# Side-chain replacements in a minibinder for an AlpA family regulator

The target was an AlpA family transcriptional regulator from Chromatiaceae.

Target sequence: MPTCVLRLRTVLERTGYSRSGLYARIAAGLLPRPIALGARAAAWPEHDIDAVLAAMIRGATDDELRSLVSDIHARRSNFGLGANPRALATTNVSAAQETPARLRTG

Starting binder sequence: SKKKEEKRKKLVKIIKKLVRFLKERVDSPNVKIALDLAEEEADEGDPKDILEFLQFVVKNKLPPGYREEGEKYIEAFYAIDEEDED

Folding the sequences together gives this model.
């Protein structure tokens, strides 16, 4: 799947939340925070929104959603690096960089 | 119009002052992140939608004793919003 980011308007349309409702869920840890595309350009990876929506459809509790969101945030520093983030966490911060030969990919 | 844009800039200025006031007084990192998002959206979004979230924070997330001061920003917002609508 190609990596896609969603701006706020699209996230509101897909989730059905009002703007204030979306901010309140971020404040409660029930939706992931956006990534910064620039100084005034916030966006959400589409797969992060999709994962939260899927969990909600499965009937996840608020605690399960908070755990999922925490996991989502933790994985962002290793996006595109493969299955062993500790081995590569400090060597390259470029998110779309091609996998080095020594990475194990899943 | 110029009148509408000048009013919007005043409303956005109040929103940014309220965000600063709230960030200094709430402890939750998630609330601070949501406040940053709301402030970033102030230039492009409907200021009333952003104020609605800030009212929620004033009512529900401020330590005791700060609510009245937070509400003064909300009152200032509505005072400007109801000015001279040509």
């Amino acid at each position: 799947m190609p990596t896609c980011v969603l701006r706020l308007r699209t996230v509101l349309e897909r989730t059905g939340y009002s703007r204030s409702g979306l901010y309140a869920r971020i404040a409660a840890g029930l939706l992931p925070r956006p990534i910064a595309l620039g100084a005034r350009a916030a966006a959400w990876p589409e797969h992060d929104i999709d994962a939260v929506l899927a969990a909600m459809i499965r009937g996840a509790t608020d605690d399960e959603l908070r755990s999922l969101v925490s996991d989502i945030h933790a994985r962002r520093s290793n996006f595109g690096l493969g299955a062993n983030p500790r081995a590569l966490a400090t060597t390259n911060v470029s998110a779309a960089q091609e996998t080095p030969a020594r990475l194990r990919t899943g | 119009s110029k009148k509408k844009e000048e009013k919007r800039k005043k409303l956005v200025k109040i929103i940014k002052k309220l965000v600063r006031f709230l960030k200094e007084r709430v402890d939750s990192p998630n609330v601070k992140i949501a406040l940053d998002l709301a402030e970033e959206e102030a230039d492009e979004g409907d200021p009333k939608d952003i104020l609605e979230f800030l009212q929620f924070v004033v009512k529900n997330k401020l330590p005791p004793g700060y609510r009245e001061e937070g509400e003064k920003y909300i009152e200032a917002f509505y005072a400007i919003d109801e000015e001279d609508e040509d």

All structures and binding outcomes described here were computed, and none was measured.

## Design 1: Val31Ile + Glu40Asn

In the binder's second helix, Val31 rested on target Ala27, and Glu40 grazed target Ala41 and Ala42. The variant was predicted to bind about as strongly as the starting sequence, which remained the working design. Ile31 kept the Ala27 contact and Asn40 only brushed target Arg40, so the interface apparently gained little.

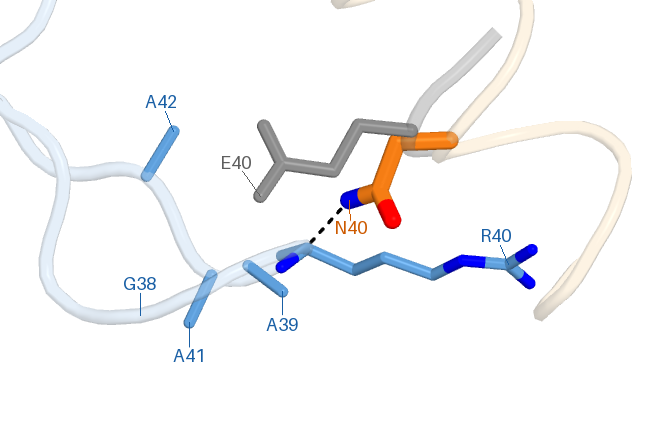
Glu40Asn near target Arg40, Ala41 and Ala42, with the old side chain gray, the new one orange and target residues blue. The close-ups each come from a single predicted structure, whose polar contacts are dashed; the discussion ignores those that don't recur across predictions.

## Design 2: Val31Met + Ala34Pro

Binder Val31 touched target Ala27, while Ala34, a turn further on, nestled against target Tyr23, Ile26 and Ala27. Edited this way, the binder was expected to bind far less strongly. No reliable binding arrangement emerged. Proline cannot donate a backbone hydrogen bond and may have distorted the helix, although Met31 could also have contributed.

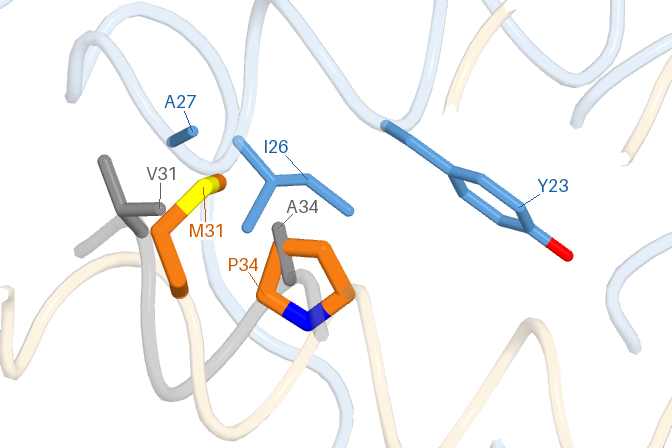
Ala34Pro and Val31Met beside target Tyr23, Ile26 and Ala27.

## Design 3: Glu40Met + Phe53His

Binder Glu40 skimmed target Ala41 and Ala42, and Phe53, in the third helix, lay across target Ser20, Tyr23 and Ala24. These replacements greatly hurt predicted binding, and the binder's placement became uncertain. Histidine, smaller and more polar than phenylalanine, may have covered this patch poorly, but its effect was not separated from that of Met40.

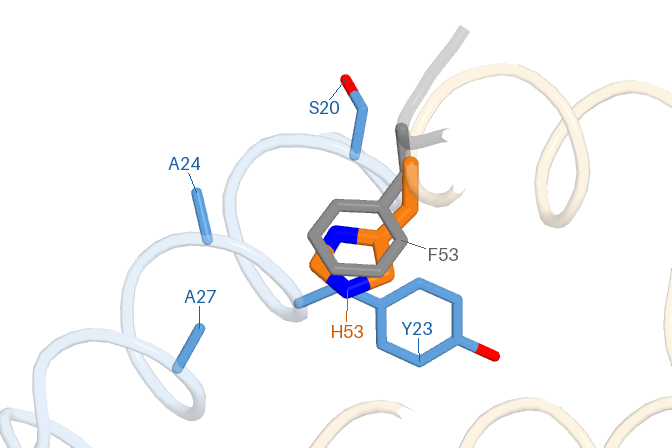
Phe53His with target Ser20, Tyr23, Ala24 and Ala27.

## Design 4: Leu37Phe + Ala38Gly

Binder Leu37 sat against target Tyr23 and Trp44, with Ala38 also on Tyr23. The pair was computed to be affinity-reducing. Phe37 additionally reached target Leu8, Pro34 and Ala42, and binder Asp49 gained a backbone hydrogen bond to target Ser20, but Gly38 nearly lost Tyr23. The wider contacts may have been outweighed by a poorer ring fit or by glycine's tendency to loosen helices.

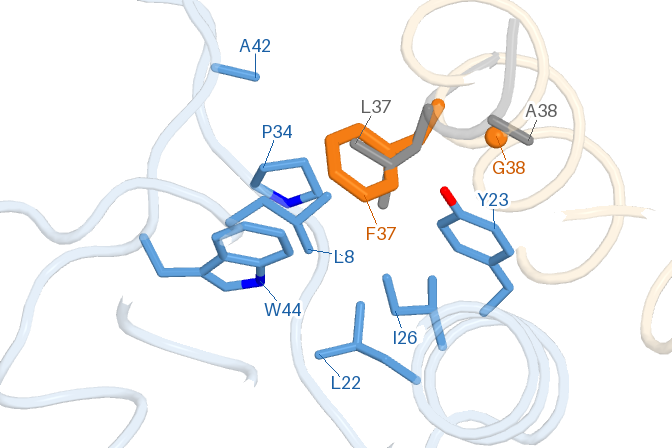
Leu37Phe and Ala38Gly among target Leu8, Tyr23, Pro34, Ala42 and Trp44.

## Design 5: Gly45Ala + Phe56Met

Gly45, in a binder loop, lightly touched target Arg19, and Phe56, in the third helix, just reached target Ala24. With both replacements installed, the binder was predicted to be superior, and it became the working design. Ala45 now pressed against Arg19 and Met56 against Ala24. An added methyl group and a flexible side chain plausibly closed small gaps, though either could have supplied the gain.

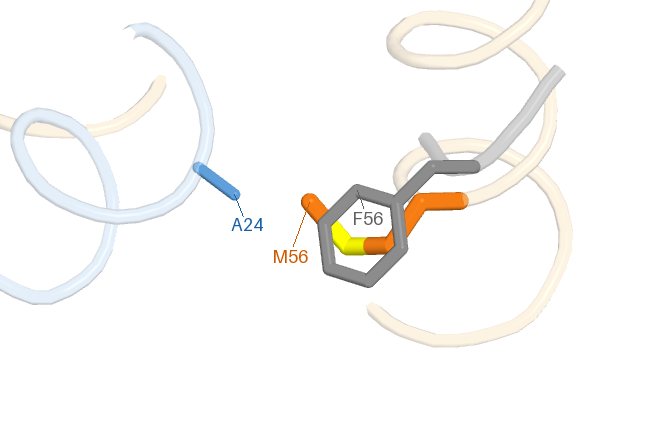
Phe56Met next to target Ala24.

## Design 6: Leu37Arg + Phe53Leu

Binder Leu37 contacted target Tyr23 and Trp44, while Phe53 spanned target Ser20, Tyr23, Ala24 and Ala27. In this variant, modelled binding was much weaker than in the working design. The complex had no dependable geometry. Placing a charge against aromatic residues while removing a broad ring probably undermined the nonpolar center of the interface.

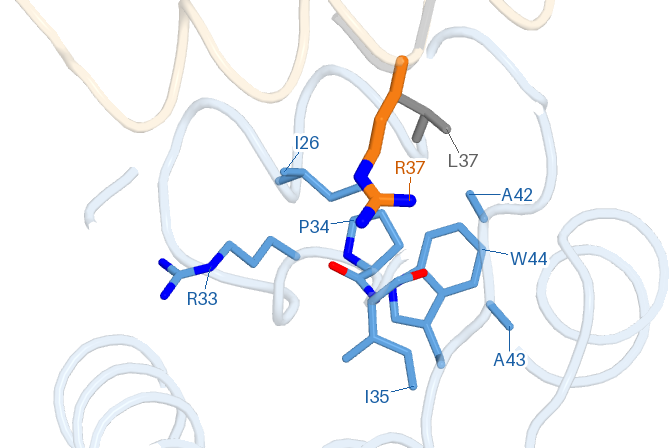
Leu37Arg, laid onto the earlier design's pose, near target Ile26, Pro34, Ala42 and Trp44.

## Design 7: Asn30Phe + Leu37Val

Binder Asn30 leaned on target Ala27, and Leu37 bridged target Tyr23 and Trp44. The edited binder was expected to hold the target far less tightly. It shifted position: Phe30 met target Ala27 and Gly29, Val37 exchanged Trp44 for target Pro34, and binder Met56 left target Ala24. Valine may have been too short, or the new ring may have displaced the helix.

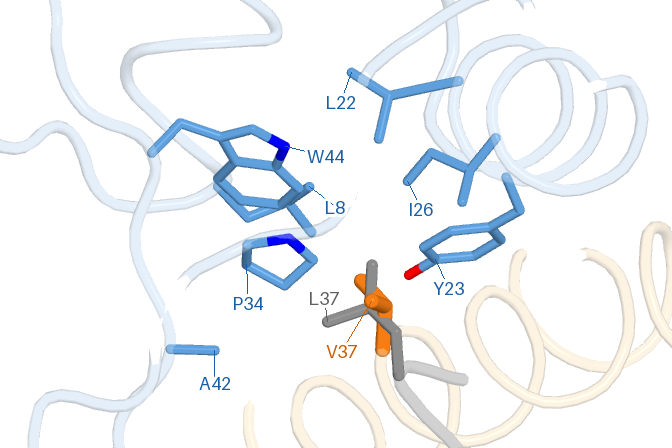
Leu37Val with target Tyr23, Pro34 and Trp44.

## Design 8: Leu37Thr + Phe53Leu

Binder Leu37 and Phe53 both contacted target Tyr23, the former also meeting Trp44 and the latter Ser20, Ala24 and Ala27. Replacing them did severe harm to predicted binding. The binder could not be placed with confidence. Both side chains shrank and threonine added a hydroxyl group, which likely left less nonpolar surface around Tyr23.

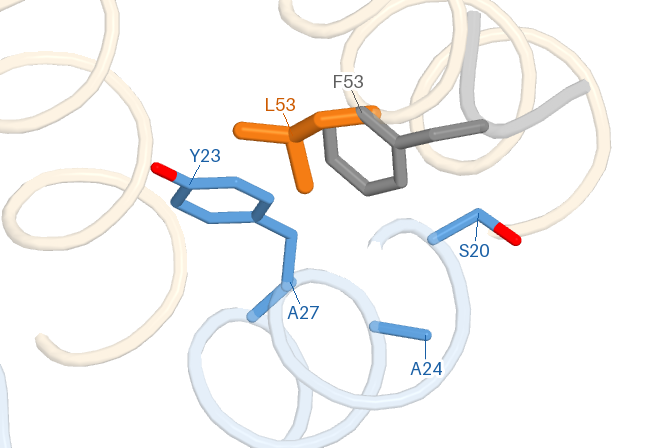
Phe53Leu beside target Ser20, Tyr23, Ala24 and Ala27.

## Design 9: Ala38Leu + Glu40Leu

Binder Ala38 touched target Tyr23. In the working design, Glu40 lay along target Arg40 and hydrogen-bonded to its backbone. The pair was computed to be affinity-enhancing and was carried forward.

Leu38 retained Tyr23, and Leu40 settled against target Arg40 and Ala41. Binder Asp49 and Phe53 gained backbone hydrogen bonds to target Ser20, and binder Ile50 met target Arg19. Binder Glu41 and Asp43 lost salt bridges to target Arg19 and Arg40, respectively, and Glu52 lost its hydrogen bond to Ser20. Better nonpolar packing may have outweighed these losses, since exposed salt bridges often contribute little in water.

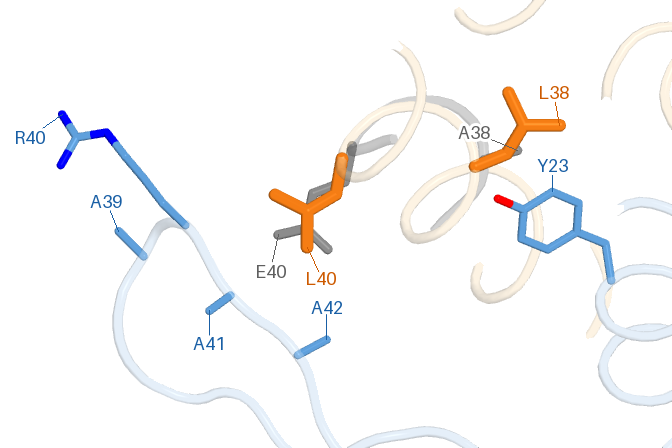
Glu40Leu and Ala38Leu with target Tyr23, Arg40, Ala41 and Ala42.

## Design 10: Asp49Lys + Phe53Trp

Binder Asp49 and Phe53 each made a backbone hydrogen bond to target Ser20, and Phe53 also covered Ser20, Tyr23, Ala24 and Ala27. With these replacements, the predicted binder was greatly inferior. No trustworthy complex was obtained. Lysine may have been repelled by target Arg19, and tryptophan may have been too bulky for the phenylalanine site.

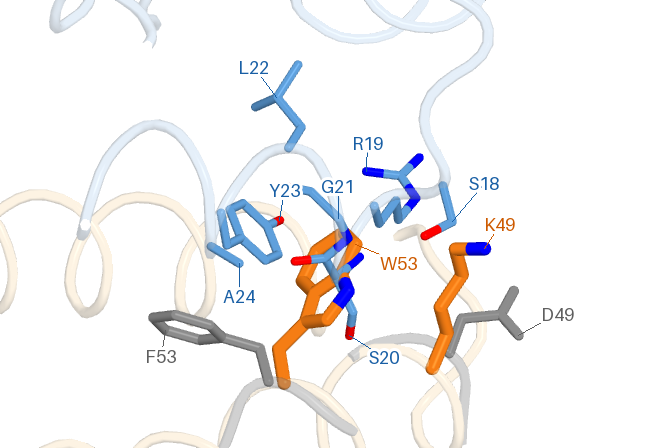
Phe53Trp and Asp49Lys, laid onto the earlier design's pose, near target Arg19, Ser20, Tyr23 and Ala24.

## Design 11: Leu38Ala + Ile50Thr

Binder Leu38 rested on target Tyr23, and Ile50, in the third helix, on target Arg19 and Tyr23. The variant's predicted binding was stronger, and it became the working design.

The restored Ala38 still reached Tyr23, whereas Thr50 only grazed Arg19. Binder Glu52 regained its hydrogen bond to target Ser20 and Met56 contacted target Ala24, while the backbone bonds from Asp49 and Phe53 disappeared. Smaller side chains perhaps let the helices seat more comfortably. Leucine at position 38 was evidently dispensable, which hinted that Leu40 had supplied the earlier gain.

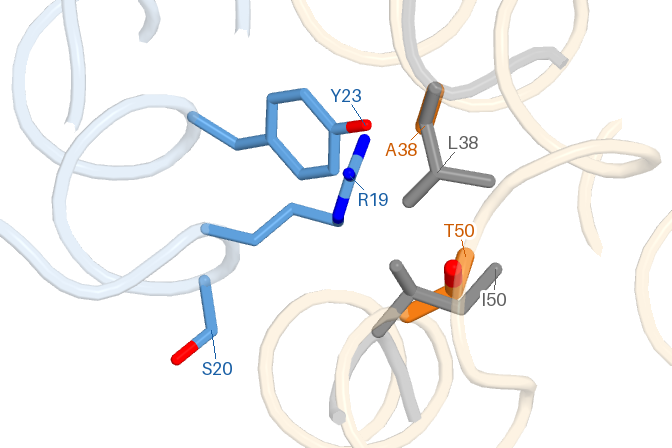
Ile50Thr and Leu38Ala with target Arg19, Ser20 and Tyr23.

## Design 12: Pro29Glu + Lys48Arg

Neither binder Pro29, in the second helix, nor Lys48, in the third, had a lasting target contact. So edited, the binder was expected to bind about as strongly, and the working design stood. Glu29 brushed target Arg33, Arg48 made no persistent contact, and binder Glu41 formed a salt bridge with target Arg19. These peripheral charges seemed to matter little.

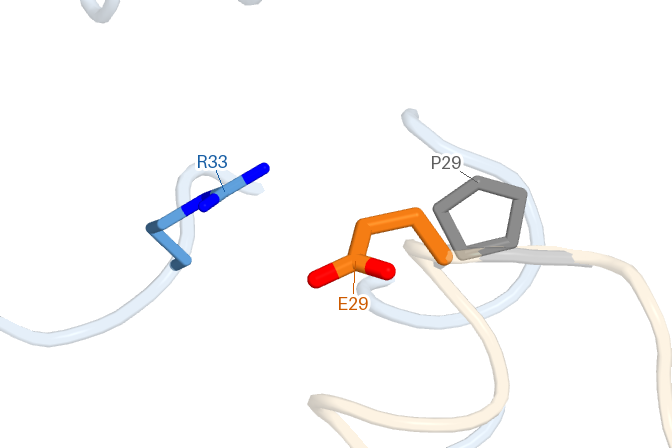
Pro29Glu near target Arg33.

## Design 13: Leu37Trp + Asp49Leu

Binder Leu37 lay against target Tyr23 and Trp44, and Asp49 against target Arg19. The replacements sharply impaired predicted binding, leaving no well-defined complex. Tryptophan may have overfilled the leucine site, while Leu49 removed a negative charge beside the arginine.

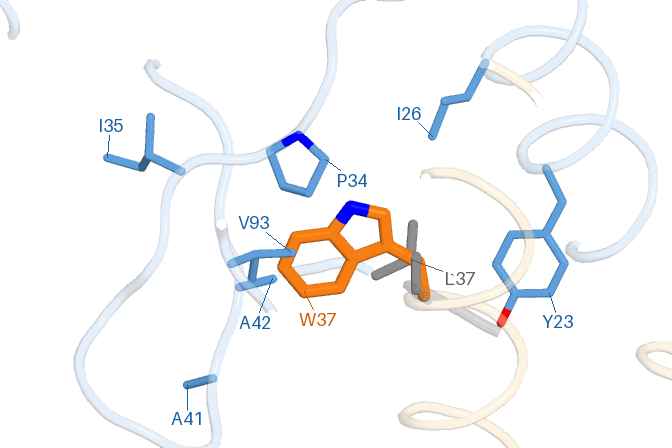
Leu37Trp, laid onto the earlier design's pose, among target Tyr23, Ile26, Pro34 and Ala42.

## Design 14: Leu37Glu + Leu40Ile

Binder Leu37 touched target Tyr23 and Trp44, while Leu40 covered target Arg40, Ala41 and Ala42. The combination was modelled as strongly affinity-reducing, and the binder's position was unresolved. Burying a carboxylate is costly and was the likelier cause, although isoleucine's different shape could have added to it.

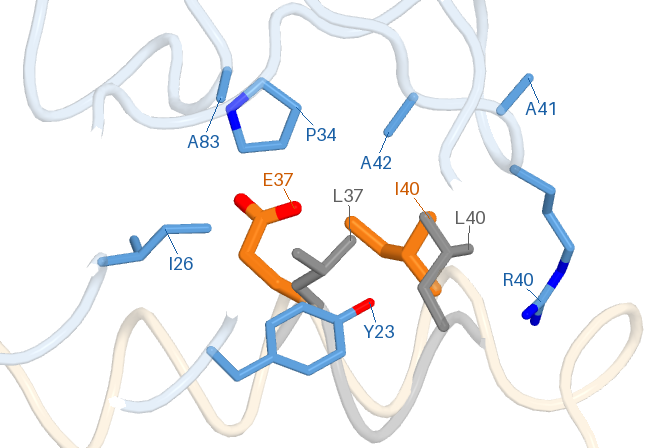
Leu37Glu and Leu40Ile with target Tyr23, Pro34, Arg40, Ala41 and Ala42.

## Design 15: Val31Trp + Glu41Leu

Binder Val31 contacted target Ala27, and Glu41, further along the same helix, contacted target Leu8. With the pair installed, the prediction was for a far inferior binder. No credible docking arrangement remained. Tryptophan may have crowded Ala27, or the glutamate's charge near target Arg19 may have been missed.

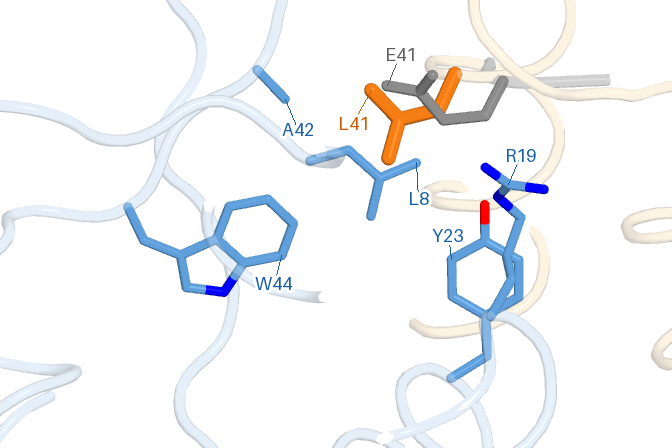
Glu41Leu near target Leu8, Arg19, Tyr23 and Trp44.

## Design 16: Leu37Asn + Leu40Val

Binder Leu37 met target Tyr23 and Trp44, and Leu40 met the target loop from Arg40 to Ala42. The variant's computed binding was far weaker than the working design's, with no settled orientation. Polar asparagine and short valine both reduced nonpolar coverage, and both favor helices less than leucine does, which may explain the loss.

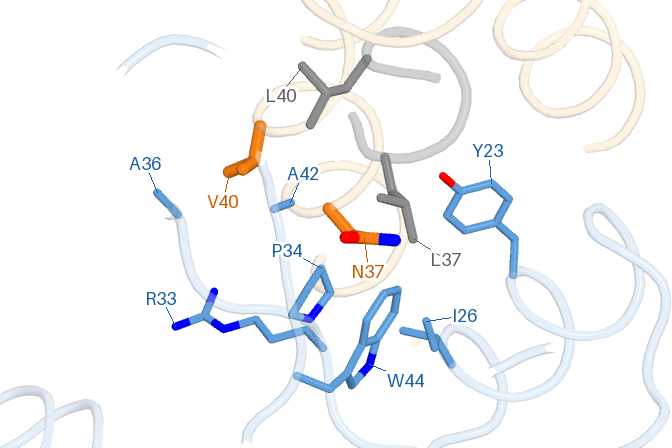
Leu37Asn and Leu40Val with target Tyr23, Pro34, Ala42 and Trp44.

## Design 17: Ala45Tyr + Glu52Thr

Binder Ala45 touched target Arg19, while Glu52 lay against target Ser20 and hydrogen-bonded to it. After these replacements, the binder was expected to bind less strongly. Tyr45 reached target Leu8 as well as Arg19, and binder Thr50 and the backbone at Asp46 gained hydrogen bonds to Arg19. Thr52 still touched Ser20 but without a hydrogen bond. That loss may have mattered, though Design 9 had improved despite it, so the contacts gave no full explanation.

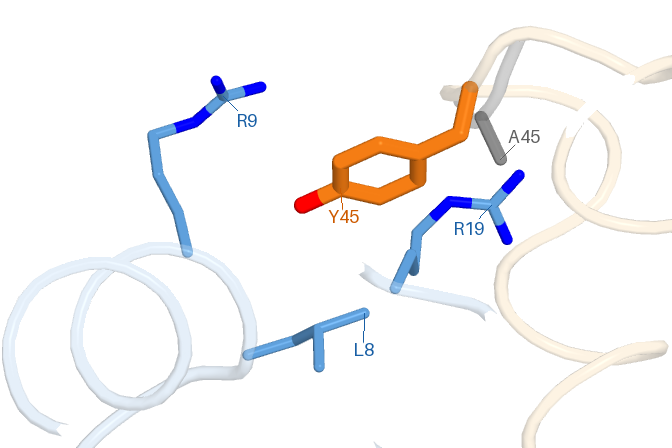
Ala45Tyr beside target Leu8, Arg9 and Arg19.

## Design 18: Leu37Phe + Glu41Ile

Binder Leu37 rested on target Tyr23 and Trp44, and Glu41 on target Leu8. This pair badly hurt predicted binding, and no convincing complex formed. Phe37 had accompanied a milder loss in Design 4, so Ile41 may have compounded a poor fit, although the surrounding sequence also differed.

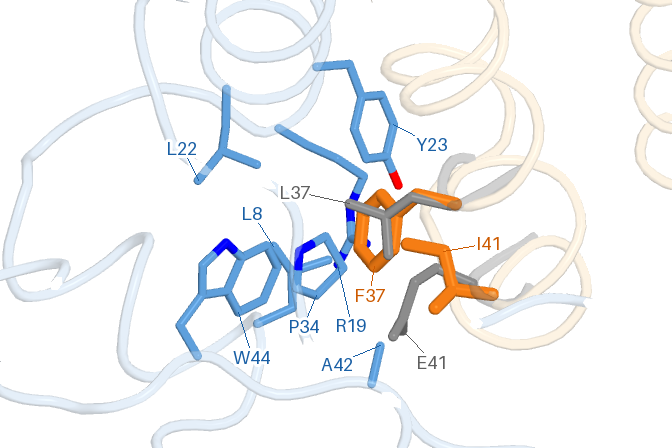
Leu37Phe and Glu41Ile, laid onto the earlier design's pose, near target Leu8, Arg19, Tyr23 and Trp44.

## Design 19: Ser28Phe + Ala38Tyr

Ser28, in a binder loop, grazed target Ala27, and Ala38 sat against target Tyr23. The pair was predicted to reduce affinity greatly. Phe28 found no stable partner, while Tyr38 kept Tyr23. Binder Thr50 gained contacts with target Arg19 and Tyr23, and Asp49 a backbone hydrogen bond to target Ser20, but Ala34 left Ala27 and Glu52 left Ser20. The bulky tyrosine may have wedged the helices out of their earlier seating.

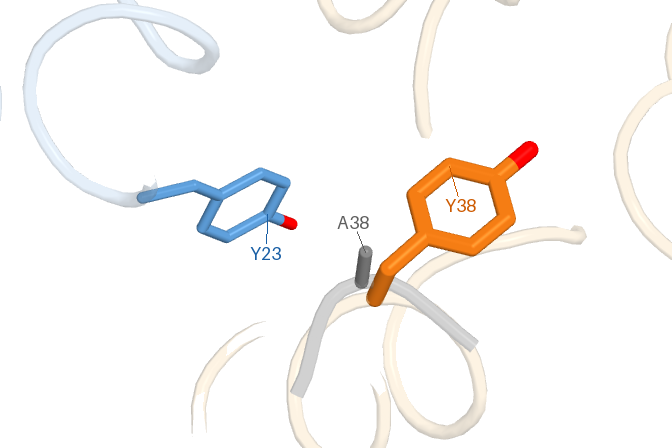
Ala38Tyr against target Tyr23.

## The resulting binder

Design 11 was the best overall, with a confidently modelled interface and far better predicted binding than the start. It carried Glu40Leu + Gly45Ala + Ile50Thr + Phe56Met.

Final binder sequence: SKKKEEKRKKLVKIIKKLVRFLKERVDSPNVKIALDLAELEADEADPKDTLEFLQMVVKNKLPPGYREEGEKYIEAFYAIDEEDED

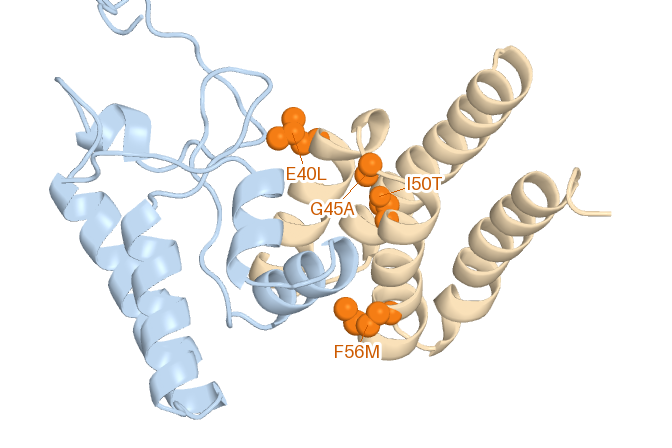
The whole final complex, with the target pale blue, the binder pale orange and side chains that differ from the start as orange spheres.

## What the predictions favor

The predictions favored a closely fitted nonpolar surface around target Tyr23. Binder Leu37 joined Tyr23 to Trp44, and Phe53 covered the target helix from Ser20 to Ala27. Every design that altered either fared worse, whether the substitute was larger, smaller, polar or charged. Because replacements always came in pairs, individual roles remain inferences.

Around this center, the preferred binder had alanine at positions 34 and 38 against Tyr23, with Asn30 and Val31 on target Ala27 and Ile33 on target Ile26 and Arg33. Isoleucine at 31 and leucine at 38 were tolerated. At the margins, the favored residues were Leu40 on the target's Arg40 to Ala42 loop, Ala45 on target Arg19, flexible Met56 on target Ala24 and a small threonine at 50. The acidic binder residues Glu41, Asp49 and Glu52, facing target Leu8, Arg19 and Ser20, respectively, appeared worth keeping.

The predictions argued against proline or glycine within the contacting part of the second helix, charge or polarity at position 37, and new aromatic bulk at positions 30, 31, 38 or 45. Extra contacts or salt bridges did not by themselves ensure better predicted binding.